Client: The target is the isochorismatase-like domain-containing protein from Pelistega.

Target sequence: MLLRAQDCIVVMIDHQEKLMPSMMNVQQVLANSLAILKATDLFKIPVITTEHYPDKIGKTISDLYAYRGEVIEKKTFSAAKEHGFIQKLVEISQHTKRTHLLFIGCETHVCVLQSLLGIHEQNHYQCYLVVDACGSRKSIDKEMALRRASQAGVTLLSTEMVLFEWLESGDNPFFKPIIQDIKQLT

Starting binder: MKSKLIETFEAKNYTLEVYEFDSDGEDPVYAFFIIDKKTGDIDSFIVGVPKKELKAILKKVKKKVKR

In silico complex, binder last:
């Protein structure tokens, strides 16, 4: 099933200042995350952000900070265990009629995986993992996370798949700025 | 102004919270949060519950959290 911009909420998991530098392929993860988030601003797609222990790990990295939307601080790995996160998700989802959740962030195999599985198991939201906008420190951890998410029925996407599906056609008024960002993703 | 806690039920190991979510001119929908008393973490949740199903689901969930 193809994405539609009107159905989506983007969930930013822990893109934090002291965590991001250690991610494998961090430059690509950051560039892909930024391209998605700039598109959310154009399409008016809601964004929910988590920050894990921000007193210790820092706030959302400056490059993405402007797009962070609603921020939930957490001490659990899974955002699905956080009362504030679930309450905010349901409020946004009910108000906007959006039930498709796109997960970006780090680490893919810890907070991202545990959050998306915890939500997916409730059988109300459609969960998507944007693979190249997620990071782990080691490739094996990311690979196992992707396999486990796919086995659970979570759809795996690339950033470019997301952006083109939101655009739908070259006639979209946001086509030019989004294509410029896509061309910068090498 | 988006959600309202309408019921709390205390069991041995869990708290059940029931929220009403306003739908801007449409019928409200309901969510159930089952909270682990020891940790304060959400153990599980049920969302998108229409009013007509509220009483039946509430009865089932109360029975489960009593165990």
């Amino acid at each position: 099933m193809l994405l539609r911009a009107q159905d989506c909420i983007v969930v930013m998991i822990d893109h934090q200042e002291k965590l991001m530098p250690s991610m494998m392929n961090v430059q690509q993860v950051l560039a892909n995350s930024l391209a998605i988030l700039k598109a959310t601003d154009l399409f008016k797609i809601p964004v929910i952000t988590t920050e894990h222990y921000p007193d210790k790990i820092g706030k959302t990295i400056s490059d993405l900070y402007a797009y962070r939307g609603e921020v939930i601080e957490k001490k659990t790995f899974s955002a699905a265990k956080e009362h504030g996160f679930i309450q905010k998700l349901v409020e946004i989802s009910q108000h906007t009629k959006r039930t498709h959740l796109l997960f970006i962030g780090c680490e893919t195999h810890v907070c991202v995986l545990q959050s998306l599985l915890g939500i997916h198991e409730q059988n109300h939201y459609q969960c998507y993992l944007v693979v190249d906008a997620c990071g782990s420190r080691k490739s094996i951890d990311k690979e196992m996370a992707l396999r486990r998410a796919s086995q659970a029925g979570v759809t795996l996407l690339s950033t470019e798949m997301v952006l083109f599906e939101w655009l739908e056609s070259g006639d979209n008024p946001f086509f030019k700025p989004i294509i410029q960002d896509i061309k910068q993703l090498t | 102004m988006k959600s309202k806690l309408i019921e709390t039920f205390e069991a041995k190991n869990y708290t059940l919270e029931v929220y009403e979510f306003d739908s801007d001119g449409e019928d409200p929908v309901y969510a159930f949060f089952i909270i682990d008393k020891k940790t304060g973490d959400i153990d599980s949740f049920i969302v998108g519950v229409p009013k007509k199903e509220l009483k039946a689901i509430l009865k089932k969930v109360k029975k489960k959290v009593k165990r």

Consultant: All structures and binding effects here are computed, not measured.

Client: The binder's F21, on strand 2, rests against the target's V90 and E91. Is predicted binding worse or better with F21->Q?

Consultant: Worse. Glutamine lies against the target's Q94 instead, and binder S3 loses its hydrogen bond to target Q87. A nonpolar side chain probably suits this spot better.

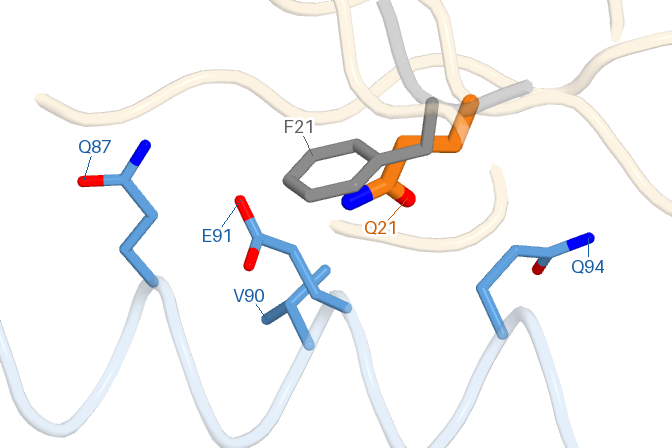
F21->Q near target Q87, V90, E91 and Q94, with the old side chain gray, the new one orange and target residues blue. Dashes in these pictures mark polar contacts in a single prediction; the description keeps to bonds found in a majority of the models.

Client: Binder F33, on strand 3, touches target H83, I86 and Q87, while F45, on strand 4, touches target I86 and Q122. Does a mutant with F21->Y, F33->L and F45->Q bind more tightly than the incumbent, our best design so far?

Consultant: No, predicted binding is far weaker, with no reliable placement on the target. Losing the rings around target I86 may be responsible, but no substitution is isolated.

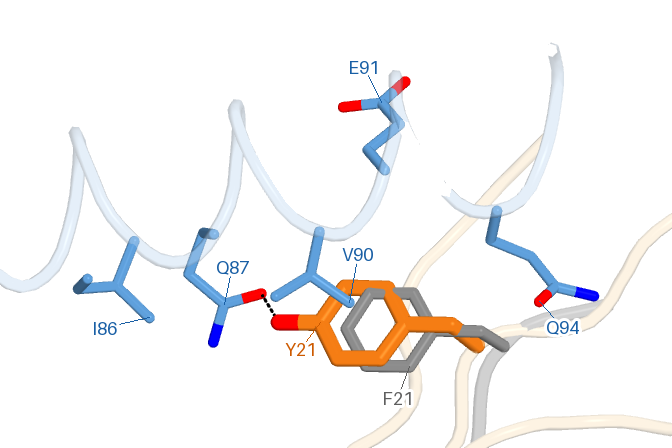
F21->Y near target V90, E91 and Q94.

Client: Binder E17 hydrogen-bonds to target H83. The binder's loop residue I42 pairs backbones with target K81 and touches K81, H83 and I86; binder S44 has no lasting contact. My colleague expects poorer binding from E17->D, I42->V and S44->I. Do you?

Consultant: Yes, the prediction is much poorer, and no dependable complex emerges. The shorter aspartate might fall short of target H83, though the cause is unresolved.

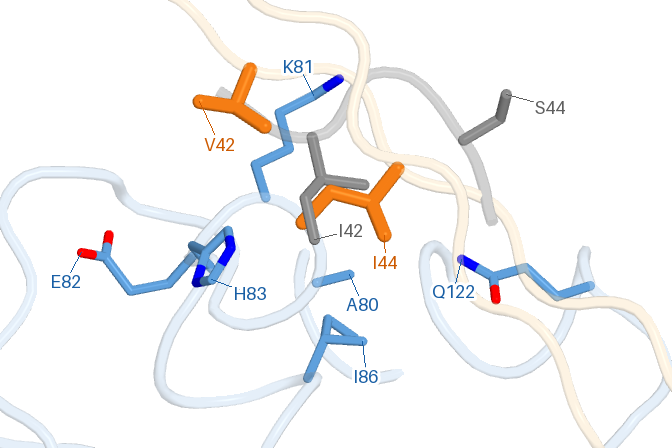
I42->V and S44->I near target K81, H83, I86 and Q122.

Client: Binder S3 hydrogen-bonds to target Q87 and E91, and Y19 to target H83. Binder E26 forms a salt bridge with target K97, and D41 touches target K81. Is binding worse or better with S3->D, Y19->R, E26->M and D41->S?

Consultant: Far worse, as modelled. D3 puts a negative charge beside target E91, R19 loses target H83, and M26 cannot form the salt bridge; S41 still touches target K81. Repulsion and lost polar bonds plausibly outweigh some new packing elsewhere.

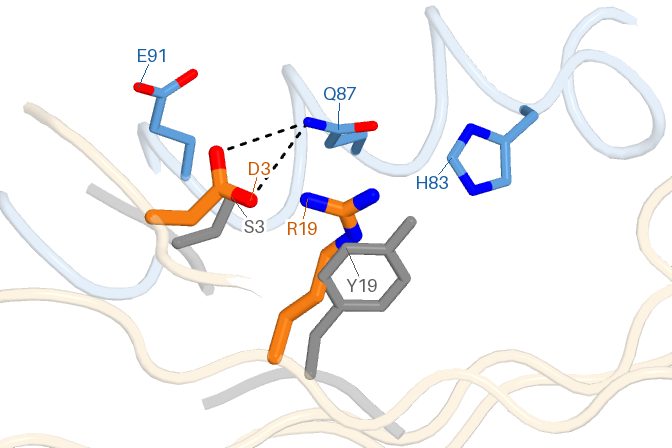
S3->D and Y19->R near target H83, Q87 and E91.

Client: The binder's loop residue V47 sits against target V90 and H124, while I42 and F45 share target I86. Do I42->Y, F45->Y and V47->N tighten binding?

Consultant: No, it is predicted to weaken greatly, and the binder's position becomes uncertain. Extra bulk at 42 or polarity at 47 could disturb the nonpolar packing.

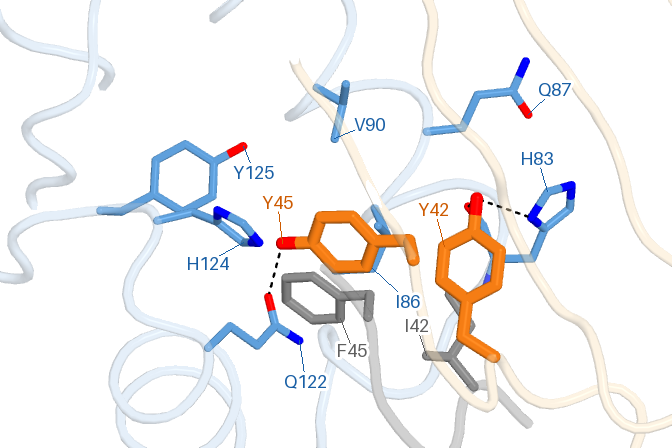
I42->Y and F45->Y near target H83, I86, Q122 and H124.

Client: Binder K2 grazes target E91, S3 hydrogen-bonds to it, and F33 and F45 flank target I86. Is my colleague justified in expecting a loss from K2->L, S3->A, F33->D and F45->K?

Consultant: Yes, the computed loss is large, leaving no trustworthy arrangement. Burying charges where the rings met a hydrophobic side chain is probably costly.

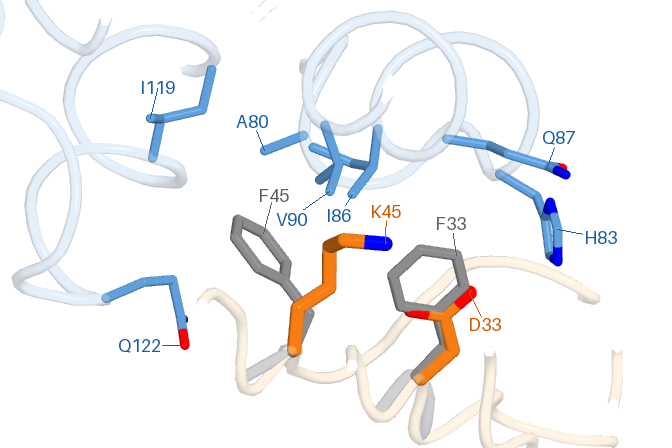
F45->K and F33->D, overlaid on the earlier design's pose, near target H83, I86, V90 and Q122.

Client: Binder Y19 and F33 both touch target H83 and Q87, F21 meets target V90, and S23 hydrogen-bonds to target Q94. Are Y19->L, F21->Y, S23->N and F33->Y together worse or better?

Consultant: Worse, by prediction. Y21 keeps its packing and N23 bonds to target K97, but L19 and Y33 leave target H83, and binder S3 loses its hydrogen bonds. A looser hold on that target helix may explain it.

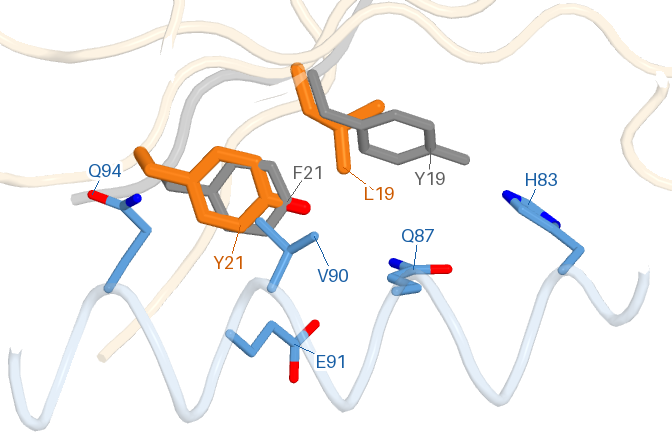
F21->Y and Y19->L near target H83, Q87, V90 and E91.

Client: Does F33->T alone, replacing the ring against target H83, I86 and Q87, bind more tightly than the incumbent?

Consultant: No, modelled binding is far weaker, without a well-defined complex. Here the loss traces to one position: threonine suits strands but is probably too small to fill the ring's space.

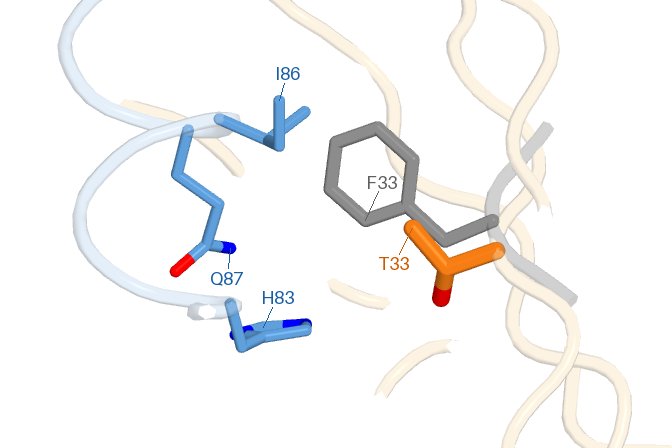
F33->T near target H83, I86 and Q87.

Client: Binder Y19, F33 and I42 all meet target H83, and E26 pairs with target K97. My colleague thinks Y19->A, E26->Y, F33->N and I42->Q weaken binding. Your opinion?

Consultant: The predictions agree, by a wide margin. The new contacts cannot be trusted, but smaller or more polar side chains would likely strip the packing around target H83 and I86.

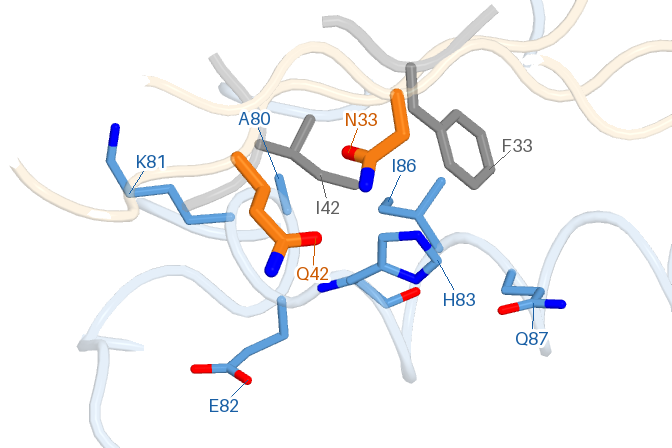
I42->Q and F33->N, overlaid on the earlier design's pose, near target K81, H83, I86 and Q87.

Client: Is binding worse or better with just F45->Y, at the ring touching target I86 and Q122?

Consultant: Neither; it is predicted to be about the same, so the starting design remains the incumbent. Tyrosine keeps those contacts and adds packing and a backbone hydrogen bond with target H124. The ring seems to matter more than the hydroxyl.

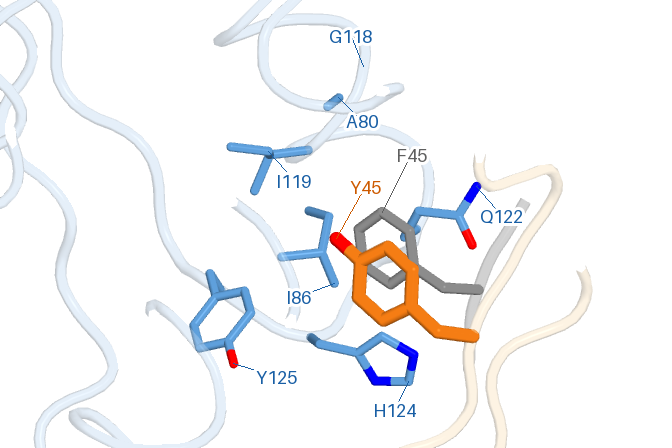
F45->Y near target I86, Q122, H124 and Y125.

Client: Binder E17 and S23 bond to target H83 and Q94 respectively, D41 touches target K81, and V47 meets target V90 and H124. Does the mutant with E17->Y, S23->Q, D41->N and V47->S bind more tightly?

Consultant: No, computed binding is weaker. Y17 and Q23 lose those hydrogen bonds, N41 keeps its contact, and S47 holds only target V90. These losses apparently outweigh binder F45's added contact with target H124 and Y125.

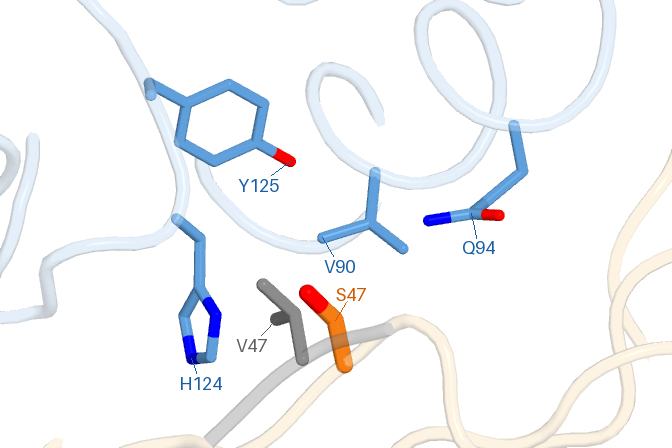
V47->S near target V90, Q94, H124 and Y125.

Client: My colleague expects V47->P, at that same spot against target V90 and H124, to bind more poorly. Is that so?

Consultant: No, it is predicted to bind more strongly and becomes the incumbent. Proline keeps both contacts, binder D43 and F45 gain backbone hydrogen bonds to target Q122, and F45 reaches target V90. Proline restricts the backbone, which may hold neighbouring strand 4 against the target.

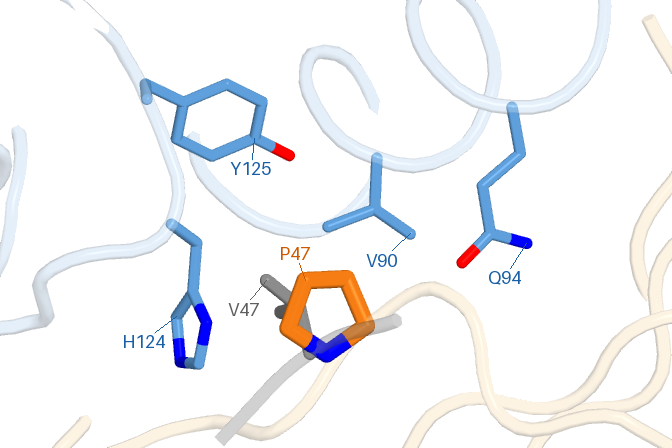
V47->P near target V90, Q94, H124 and Y125.

Client: In this incumbent, F21 touches target V90, E91 and Q94, and F33 touches target H83, I86, Q87 and V90. Binder S3 still bonds to target Q87 and E91, and I42 to target K81. Is binding worse or better with S3->V, F21->L, F33->Y and I42->V?

Consultant: Better in the predictions, so all four carry forward. V3 rests on target E91, L21 on target Q94, and Y33 on target I86, Q87 and V90, while V42 preserves isoleucine's contacts. Several interactions disappear, so contacts don't explain the gain. Both F33->Y and I42->V appeared in losing mutants, which shows why a group's result cannot be assigned to each member.

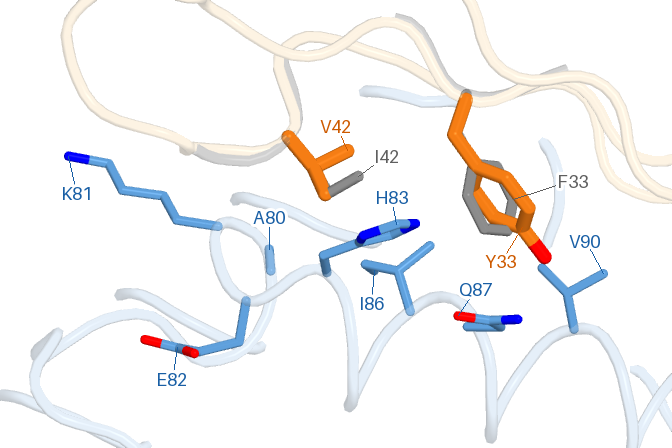
I42->V and F33->Y near target K81, H83, I86, Q87 and V90.

Client: Binder F45 now nestles among target I86, V90, Q122, H124 and Y125. Does F45->L bind more tightly than the incumbent?

Consultant: No, expected binding is far weaker, with no convincing fit. Leucine is hydrophobic too, so this site probably needs the broad, flat ring that phenylalanine and tyrosine share.

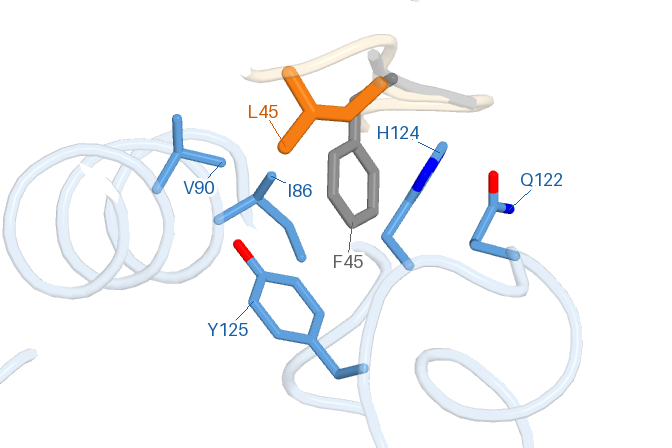
F45->L, overlaid on the earlier design's pose, near target I86, V90, Q122, H124 and Y125.

Client: Binder L21 lies against target Q94, which G48 brushes; E26 pairs with target K97, and S44 grazes target Q122. My colleague suspects L21->P, E26->D, S44->T and G48->A weaken binding. Do they?

Consultant: Yes, greatly, in the prediction. P21 hardly reaches target Q94, D26 loses the salt bridge, and T44 and A48 offer little contact. Proline lacks the backbone NH used in strand pairing, so it may distort strand 2.

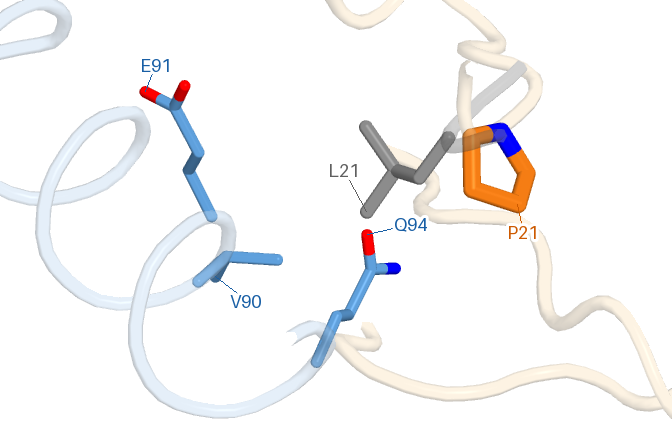
L21->P near target V90, E91 and Q94.

Client: Binder D22 has no stable contact, S23 now hydrogen-bonds to target H95, and D41 touches target K81. Is binding worse or better with D22->V, S23->N and D41->Q?

Consultant: Better, as computed, and this mutant becomes the incumbent. N23 keeps a bond to target H95 and adds bonds to the backbone of target Q94 and H95, while Q41 spans target T76 and K81. Their longer reach may help. V22 stays clear of the target but could steady strand 2; the contributions cannot be separated.

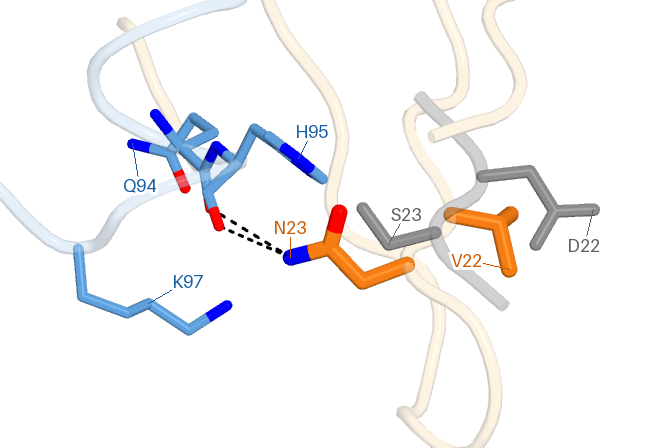
S23->N and D22->V near target Q94, H95 and K97.

Client: Binder L21 still meets target Q94, E26 pairs with target K97, and S44 skims target Q122. Would you share my colleague's doubts about L21->P, E26->S and S44->A?

Consultant: Yes, predicted binding is much poorer. P21 and A44 make only glancing contact, the salt bridge goes, and binder N23 loses its bonds to the target backbone. Strand distortion and the lost charge pair are again both plausible causes.

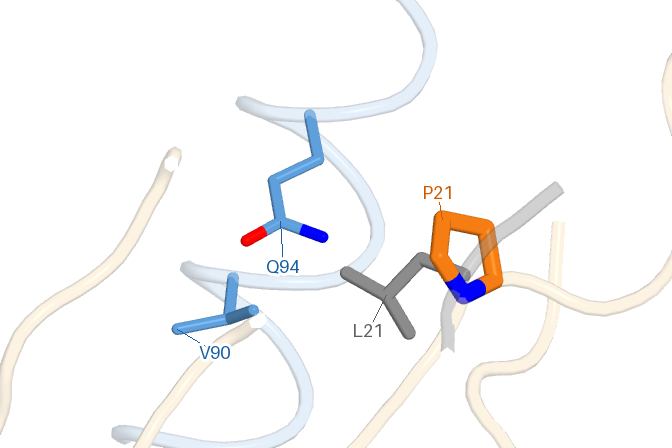
L21->P near target V90 and Q94.

Client: Which design comes out best overall?

Consultant: The incumbent, carrying S3->V, F21->L, D22->V, S23->N, F33->Y, D41->Q, I42->V and V47->P. It is predicted to bind far better than the start, with a confidently modelled interface.

Its sequence: MKVKLIETFEAKNYTLEVYELVNDGEDPVYAFYIIDKKTGQVDSFIPGVPKKELKAILKKVKKKVKR

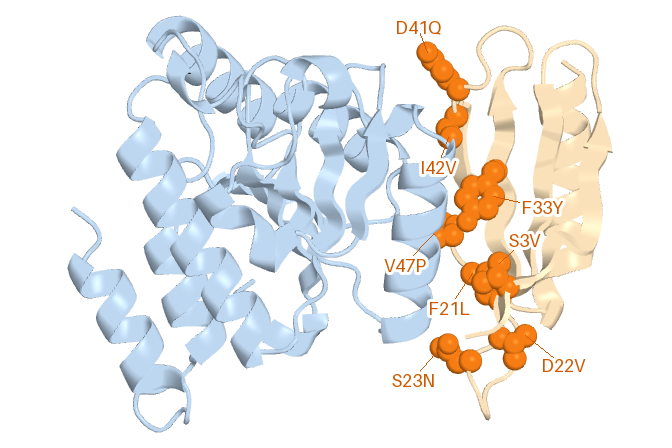
The whole final complex, with the target pale blue, the binder pale orange and side chains that differ from the start as orange spheres.

Client: What does this target want from a binder?

Consultant: The predictions favor aromatic rings at binder positions 33 and 45, covering target I86 and V90, and proline in the loop at 47, against target V90 and H124. Single substitutions support these choices, and also suggest keeping 21 nonpolar.

Evidence from combined substitutions is less direct. It favors valine or isoleucine at 42, whose backbone pairs with target K81, and a polar rim: E17 to target H83, Y19 to target Q87, N23 to target Q94 and H95, E26 to target K97, and Q41 against target T76 and K81.

The predictions argue against small or charged replacements for either ring, and even against leucine at 45. More tentatively, they disfavor proline within strand 2, an acidic residue beside target E91, and giving up the salt bridge to target K97.